# Side-chain swaps in a minibinder against a phosphate-binding protein

## The starting design

The starting design was a 67-residue minibinder, two helices joined by a long loop, set against a phosphate ABC transporter substrate-binding protein from Burkholderiales.

Target: MKKQMIATTLLLVASYTLTIADAQAEIVLVVNKANTQKLSDEQVTEIFLGKSKAFPNGAKAVPVMVDFKVDGLDAFLSARFGKSISQYRSYWSRLMFSGEGVPPQTYGSAKDVIDLVGRNPDLIGIADSSMVNDSVRVLMR

Starting binder: SEEEDEEEEERYMAVAMEIVLPPVNAPEEETAGEVEERQRRIRRILRRIRRIIRRIFRRIRRIRRNQ

This is the structural model for those sequences.
């Protein structure tokens, strides 16, 4: 009785913790904390698709992002840029072949992107929200 | 046709992109200038690759004309 009741309780706790560990982190846009500029969705798109190299105030804008293997990036690209990952790659292959630019630098972890943006006012980043800290500001909209 | 050649050239460029654009691990003190410098290097490499791709396709067109 006692051993069976303890084993049942441990199984229920283990099942519960697995369910709780299913919390979702979303992909967000970040800028340096010191960057107080407001950017429209179109302005963000222009920066990340290489159509603009500046924030609205004329300051240099350098896009960086997490790698394509990060969960949720495909949904983010579709929602914000209207492109699947394959469409994003095709867009950039066309631009690179015409000599018009190179895509944003990708990084293996959200921590790398967040830390980098947090030390560099010129950067704008796409990263997992779970690594956001006080050195960056999450852009709304 | 010219349209078919352009599509095929873009396919080769897409493969080159996959080779030269892997994700990086950021150095602890990386700056925006270093990010831009890396991207300038990548652009130079891809311009060389583009030149090679276009040379290959000019040769293919020459061979096709001679048949």
């Amino acid at each position: 009785m006692k051993k069976q009741m303890i084993a049942t309780t441990l199984l229920l706790v283990a099942s519960y913790t697995l369910t709780i560990a299913d919390a979702q982190a979303e992909i967000v846009l970040v800028v340096n904390k010191a960057n107080t500029q407001k950017l429209s969705d179109e302005q963000v798109t222009e920066i990340f698709l290489g159509k603009s190299k500046a924030f609205p105030n004329g300051a240099k804008a350098v896009p960086v992002m997490v790698d394509f293997k990060v969960d949720g990036l495909d949904a983010f690209l579709s929602a914000r840029f209207g492109k699947s990952i394959s469409q994003y790659r095709s867009y950039w292959s066309r631009l690179m072949f015409s000599g018009e630019g190179v895509p944003p630098q990708t990084y293996g972890s959200a921590k790398d992107v967040i830390d980098l943006v947090g030390r560099n006012p010129d950067l704008i980043g796409i990263a997992d929200s779970s690594m956001v800290n006080d050195s960056v500001r999450v852009l709304m909209r | 046709s010219e349209e078919e050649d352009e599509e095929e050239e873009e396919r080769y460029m897409a493969v080159a992109m996959e080779i030269v654009l892997p994700p990086v691990n950021a150095p602890e003190e990386e700056t925006a200038g270093e990010v831009e410098e890396r991207q300038r290097r990548i652009r130079r490499i891809l311009r060389r690759i583009r030149r090679i791709i276009r040379r290959i396709f000019r040769r293919i067109r020459r061979i096709r004309r001679n048949q």

Nothing was measured: every structure and effect described here came from a predictive model.

The binder's first helix lay along a target helix bearing Arg89, Trp92, Arg94, Met96 and Phe97. Its loop followed the target's Pro103 to Gly108 segment and continued toward Asp112 and Arg119. Its second helix crossed the target's Val62 and Val102 and returned to Phe97.

Each mutant was made from, and compared with, the baseline, meaning the best design up to that point. All swaps were in the binder.

## Glu28→Gln

Glu28, in the loop, made a backbone hydrogen bond to the target's Arg119. Its amide counterpart left predicted affinity about the same, and the swap was set aside. Gln28 had no persistent target contact, suggesting that neither this bond nor the charge mattered much.

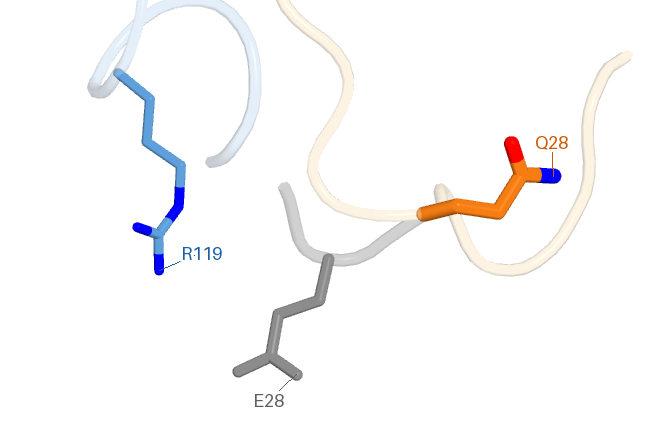
Glu28→Gln beside the target's Arg119, with the old side chain gray, the new one orange and target residues blue. Here and below, any dashes link polar atoms that lie close in one sampled model; the description keeps to bonds found in a majority of the models.

## Glu10→Ile

Glu10, in the first helix, rested against the target's Arg94. Isoleucine brought a predicted gain, and this mutant became the baseline. Ile10 touched the target's Ser93 and Phe97 as well as Arg94, while binder Met17 reached target Pro103. A branched hydrocarbon probably suited the aromatic ring and the arginine's aliphatic stem better than a carboxylate did.

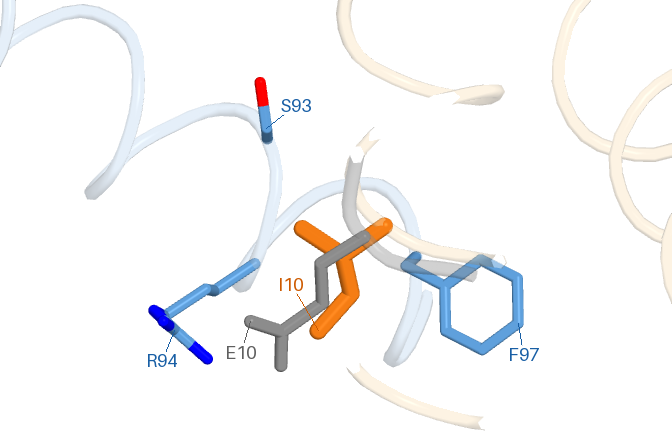
Glu10→Ile with the target's Ser93, Arg94 and Phe97.

## Ala26→Pro

The backbone of loop residue Ala26 was hydrogen-bonded to the target's Asp112. Proline was computed to be neutral and was not adopted. Lacking an amide hydrogen, Pro26 instead leaned on the target's Tyr107 and Asp112, contacts that binder Pro27 gave up. The changes apparently balanced.

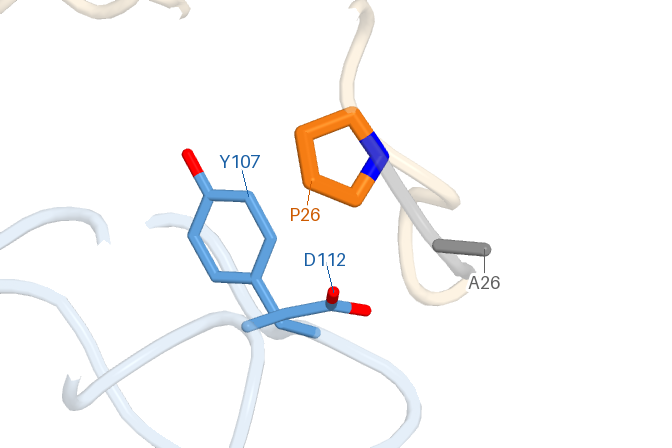
Ala26→Pro with the target's Tyr107 and Asp112, the old binder superimposed on the new pose.

## Met17→Phe/Val24→Ala

Met17, in the first helix, touched the target's Trp92, Ser93, Met96 and Pro103. Val24, in the loop, lay against target Gln105 and Tyr107 and paired its backbone with those of Thr106 and Gly108. The double swap was predicted to diminish binding and was dropped.

Phe17 lost Trp92 and Ser93, and binder Val35 left target Val62, whereas Ala24 kept valine's partners. A rigid ring may have fitted less well than flexible methionine, or alanine may have covered too little surface; the two effects were not separated.

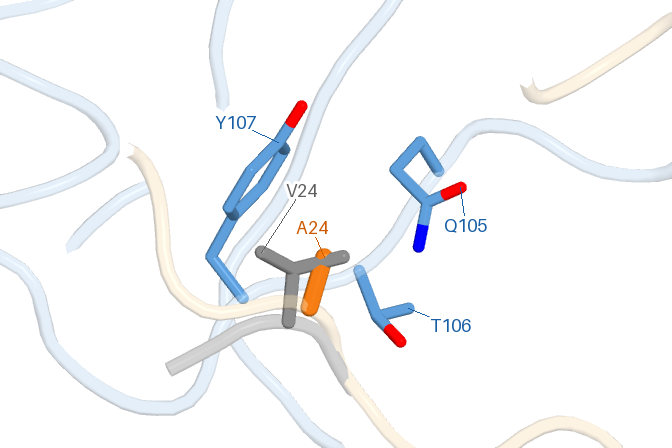
Val24→Ala with the target's Gln105, Thr106 and Tyr107.

## Glu7→Asp/Glu28→Tyr

Glu7, in the first helix, formed a salt bridge with the target's Arg94, while Glu28 only grazed Arg119. Predicted affinity hardly moved, so the baseline stood. Neither new residue held a target contact, and binder Gln39 no longer rested on target Val102. The salt bridge appeared dispensable, perhaps because water competes well for exposed charges.

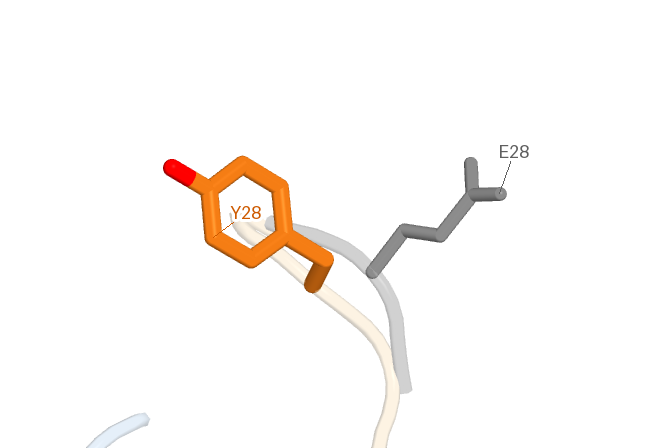
Glu28→Tyr, with no target residue near enough to be drawn.

## Glu9→Asn

Glu9, in the first helix, leaned on the target's Phe97. Asparagine was computed to be unfavorable and was discarded. Asn9 still reached the ring, but binder Met17 lost target Pro103. Asparagine's shorter side chain offers less nonpolar surface and supports helices poorly, and either property could have contributed.

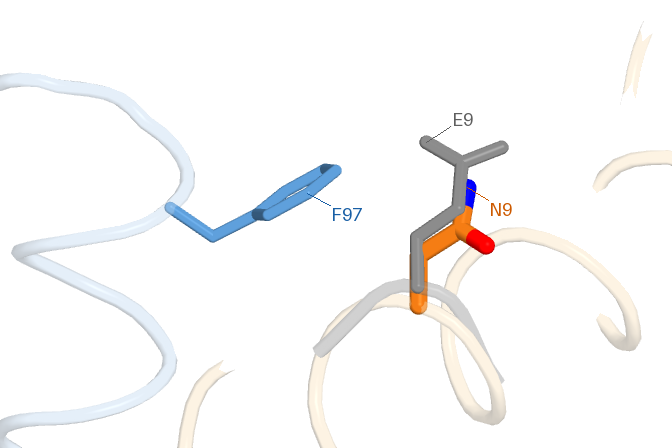
Glu9→Asn beside the target's Phe97.

## Val24→Lys

Val24 sat against the target's Gln105 and Tyr107, where the two backbones paired. Lysine caused a large predicted loss and was rejected. The model could not place this mutant reliably, so its contacts were unknown. A long, charged side chain plausibly disturbed a site suited to a compact nonpolar one.

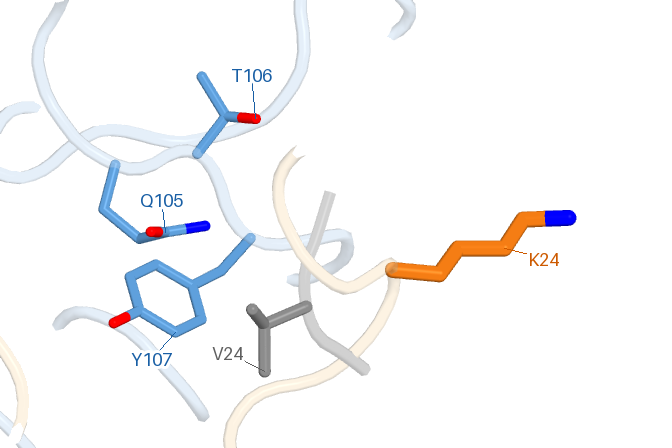
Val24→Lys with the target's Gln105, Thr106 and Tyr107.

## Glu9→Met/Ala14→Gly

In the first helix, Glu9 contacted the target's Phe97 and Ala14 brushed Ser93. Predicted affinity increased, and both swaps entered the baseline. Met9 and Gly14 kept the same partners, so the contacts alone did not explain the gain. Methionine's long, nonpolar side chain generally suits an aromatic neighbor, but neither swap was tested alone.

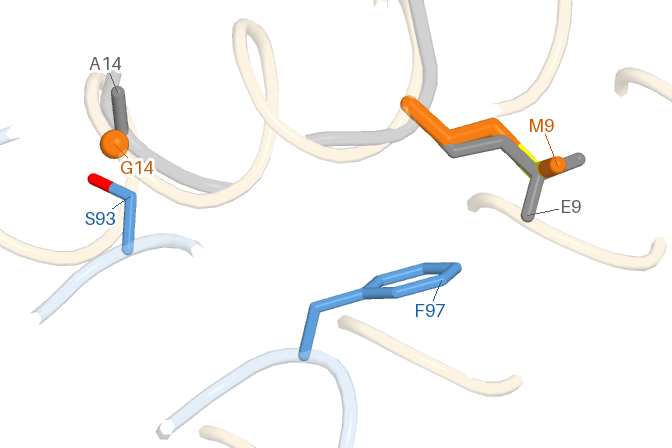
Glu9→Met/Ala14→Gly with the target's Ser93 and Phe97.

## Leu21→Phe

Leu21, early in the loop, touched the target's Pro103. With phenylalanine the design was more likely to bind, by the model, and the swap was carried forward. Phe21 spread across target Pro103, Pro104 and Gln105, although binder Glu18 lost its packing against target Arg89. Aromatic rings stack well on proline, and the broader coverage was the likely benefit.

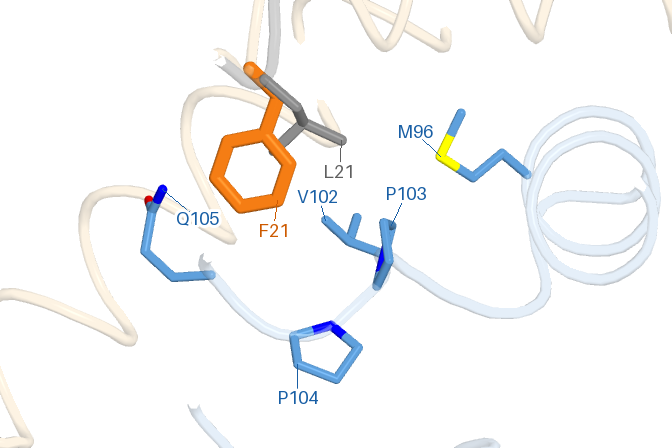
Leu21→Phe with the target's Met96, Val102, Pro103, Pro104 and Gln105.

## Glu29→Trp

Glu29, in the loop, made only glancing contact with the target's Arg119. Tryptophan gave no clear predicted change and was not retained. Trp29 found no lasting partner. Nearby, binder Ala26 replaced Pro27 against target Tyr107 and Asp112, and binder Glu30 lost its bond to target Asn120. Bulk seemed to offer little with no surface to rest on.

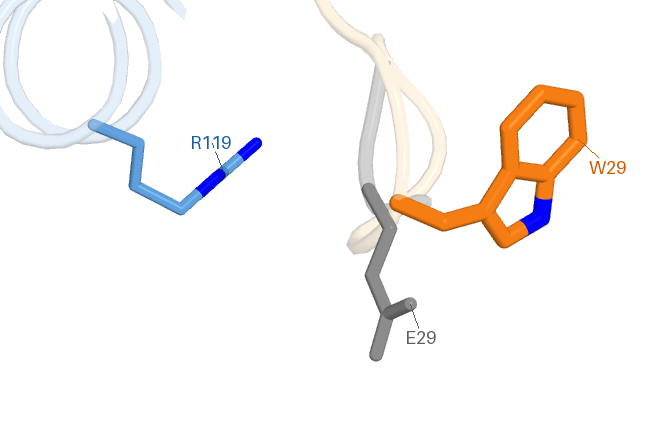
Glu29→Trp near the target's Arg119.

## Phe21→Tyr/Arg54→Lys

Phe21 covered the target's Pro103 to Gln105, and Arg54, in the second helix, lay against Phe97. The pair was computed to be neutral, leaving the baseline in place. Tyr21 hydrogen-bonded to the backbone of target Pro103 and Gln105 and touched Val102 instead of Pro104, while binder Pro23 lost target Tyr107. Lys54 still met Phe97. The new bonds may merely have repaid the cost of taking a hydroxyl out of water.

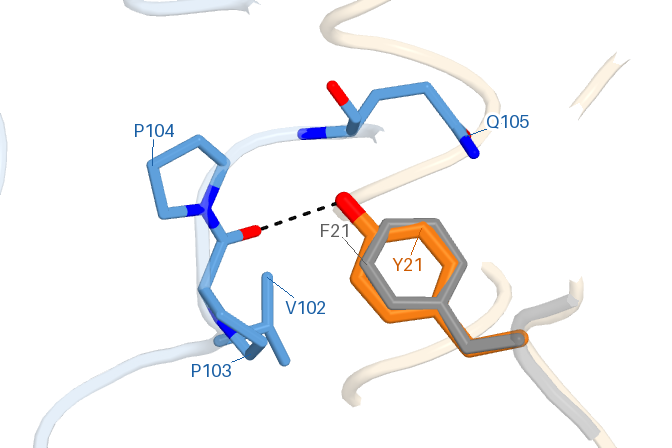
Phe21→Tyr with the target's Val102, Pro103, Pro104 and Gln105.

## Glu7→Leu

This swap replaced Glu7, the salt-bridge partner of the target's Arg94, with a hydrocarbon. Predicted binding held level, and glutamate stayed. Leu7 did not settle against the target, which suggested that this position had little to offer a nonpolar side chain.

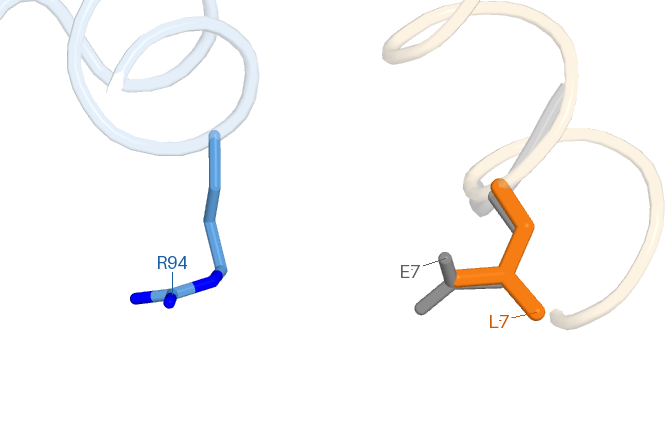
Glu7→Leu near the target's Arg94.

## Met9→Val/Glu36→Met

Met9 rested on the target's Phe97. Glu36, in the second helix, touched target Lys60 and Val62 and formed a salt bridge with the lysine. Predicted affinity decreased sharply, and the mutant was abandoned.

Val9 lost Phe97, and Met36 kept only Val62. The first helix seemed to shift: binder Ile10 left target Ser93 and Arg94, and the Glu7 salt bridge broke, while binder Ala16, Met17 and Val20 picked up target Phe97, Ser93 and Met96, respectively. The shorter reach at 9, the lost charge at 36, or both could have been responsible.

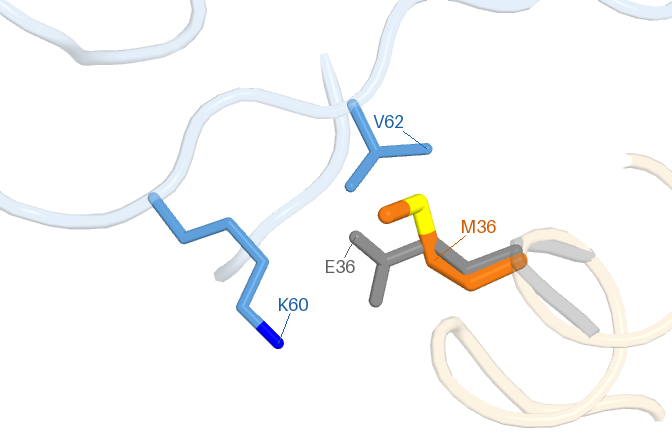
Glu36→Met with the target's Lys60 and Val62.

## Arg50→Phe

Arg50, in the second helix, lay against the target's Phe97 and hydrogen-bonded to its backbone. Phenylalanine was computed to be strongly unfavorable and was not kept. Phe50 touched target Met96 and Phe97 but could not make the bond, and binder Met9 and Ile10 both lost Phe97. The ring probably removed a polar anchor and also unsettled the first helix.

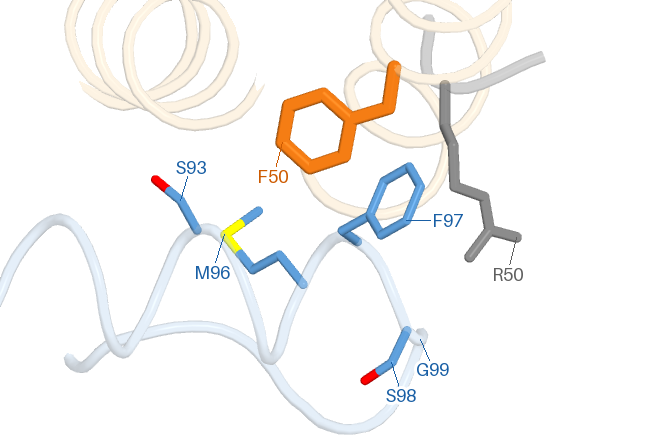
Arg50→Phe with the target's Ser93, Met96, Phe97, Ser98 and Gly99.

## Glu7→Asn

Glu7, still paired with the target's Arg94, was exchanged for a short amide. The model found binding about as likely as before, and the baseline remained. Asn7 had no stable partner. Elsewhere, binder Arg43 lost its bond to the backbone of target Gly99 and approached the like-charged target Lys53, at no evident net cost.

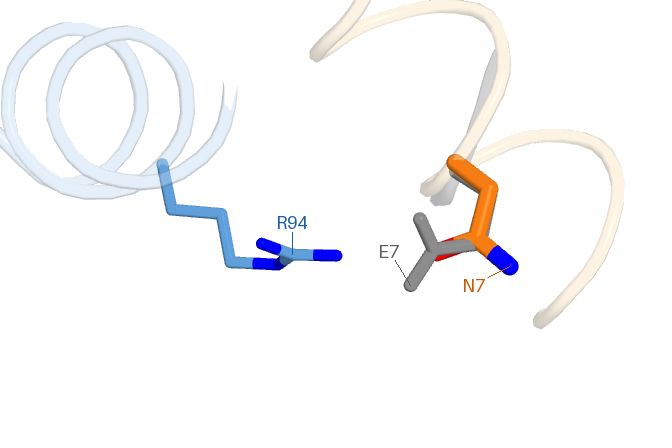
Glu7→Asn near the target's Arg94.

## Glu18→Leu/Arg50→Thr

Glu18, in the first helix, formed a salt bridge with the target's Arg89, and Arg50 engaged both the ring and the backbone of Phe97. The result was a predicted loss, and neither swap was adopted. Leu18 only skimmed Arg89, while Thr50 touched Phe97 without the hydrogen bond. Both replacements at position 50 thus lacked that bond, although here the missing salt bridge may also have counted.

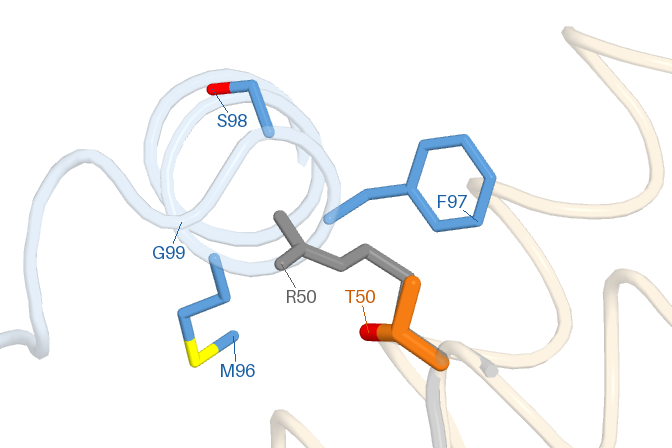
Arg50→Thr with the target's Met96, Phe97, Ser98 and Gly99.

## The resulting design

The best design carried Glu9→Met/Glu10→Ile/Ala14→Gly/Leu21→Phe. By the model it was far more likely to bind than the starting design, and its interface was predicted with confidence.

Final binder: SEEEDEEEMIRYMGVAMEIVFPPVNAPEEETAGEVEERQRRIRRILRRIRRIIRRIFRRIRRIRRNQ

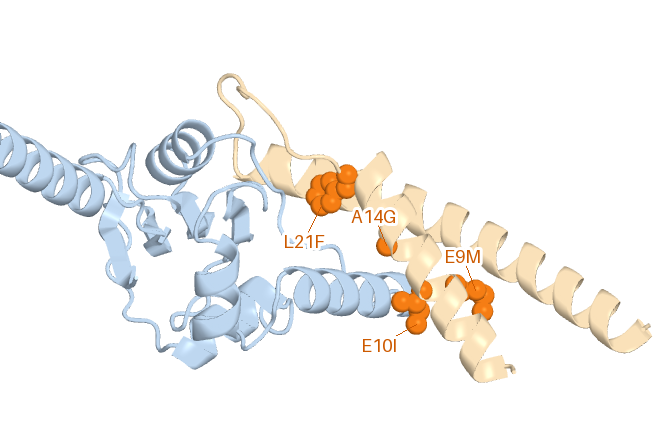
The whole final complex, with the target pale blue, the binder pale orange and the side chains that differ from the start as orange spheres.

## What this target wants from a binder

The predictions favored nonpolar cover around the target's Met96 and Phe97: isoleucine at binder position 10 and long side chains such as methionine at 9, 13 and 17. Met9 was introduced only together with Gly14, and Met13 was never varied. Arginine was preferred at 50, probably because it could both lie against Phe97 and bond to its backbone.

Along the target's Pro103 to Gly108 segment, the model favored an aromatic ring at binder position 21 and valine at 24, where the backbones paired. Binder Glu18 and Glu36, opposite target Arg89 and Lys60, seemed worth keeping, though each was changed only alongside another swap. Binder positions 7, 28 and 29 tolerated every substitution tried, and 26 accepted proline.

The clearest things to avoid, by the predictions, were lysine at 24, phenylalanine at 50 and asparagine at 9. Added nonpolar surface was predicted to help only where it met the target without displacing a useful polar bond.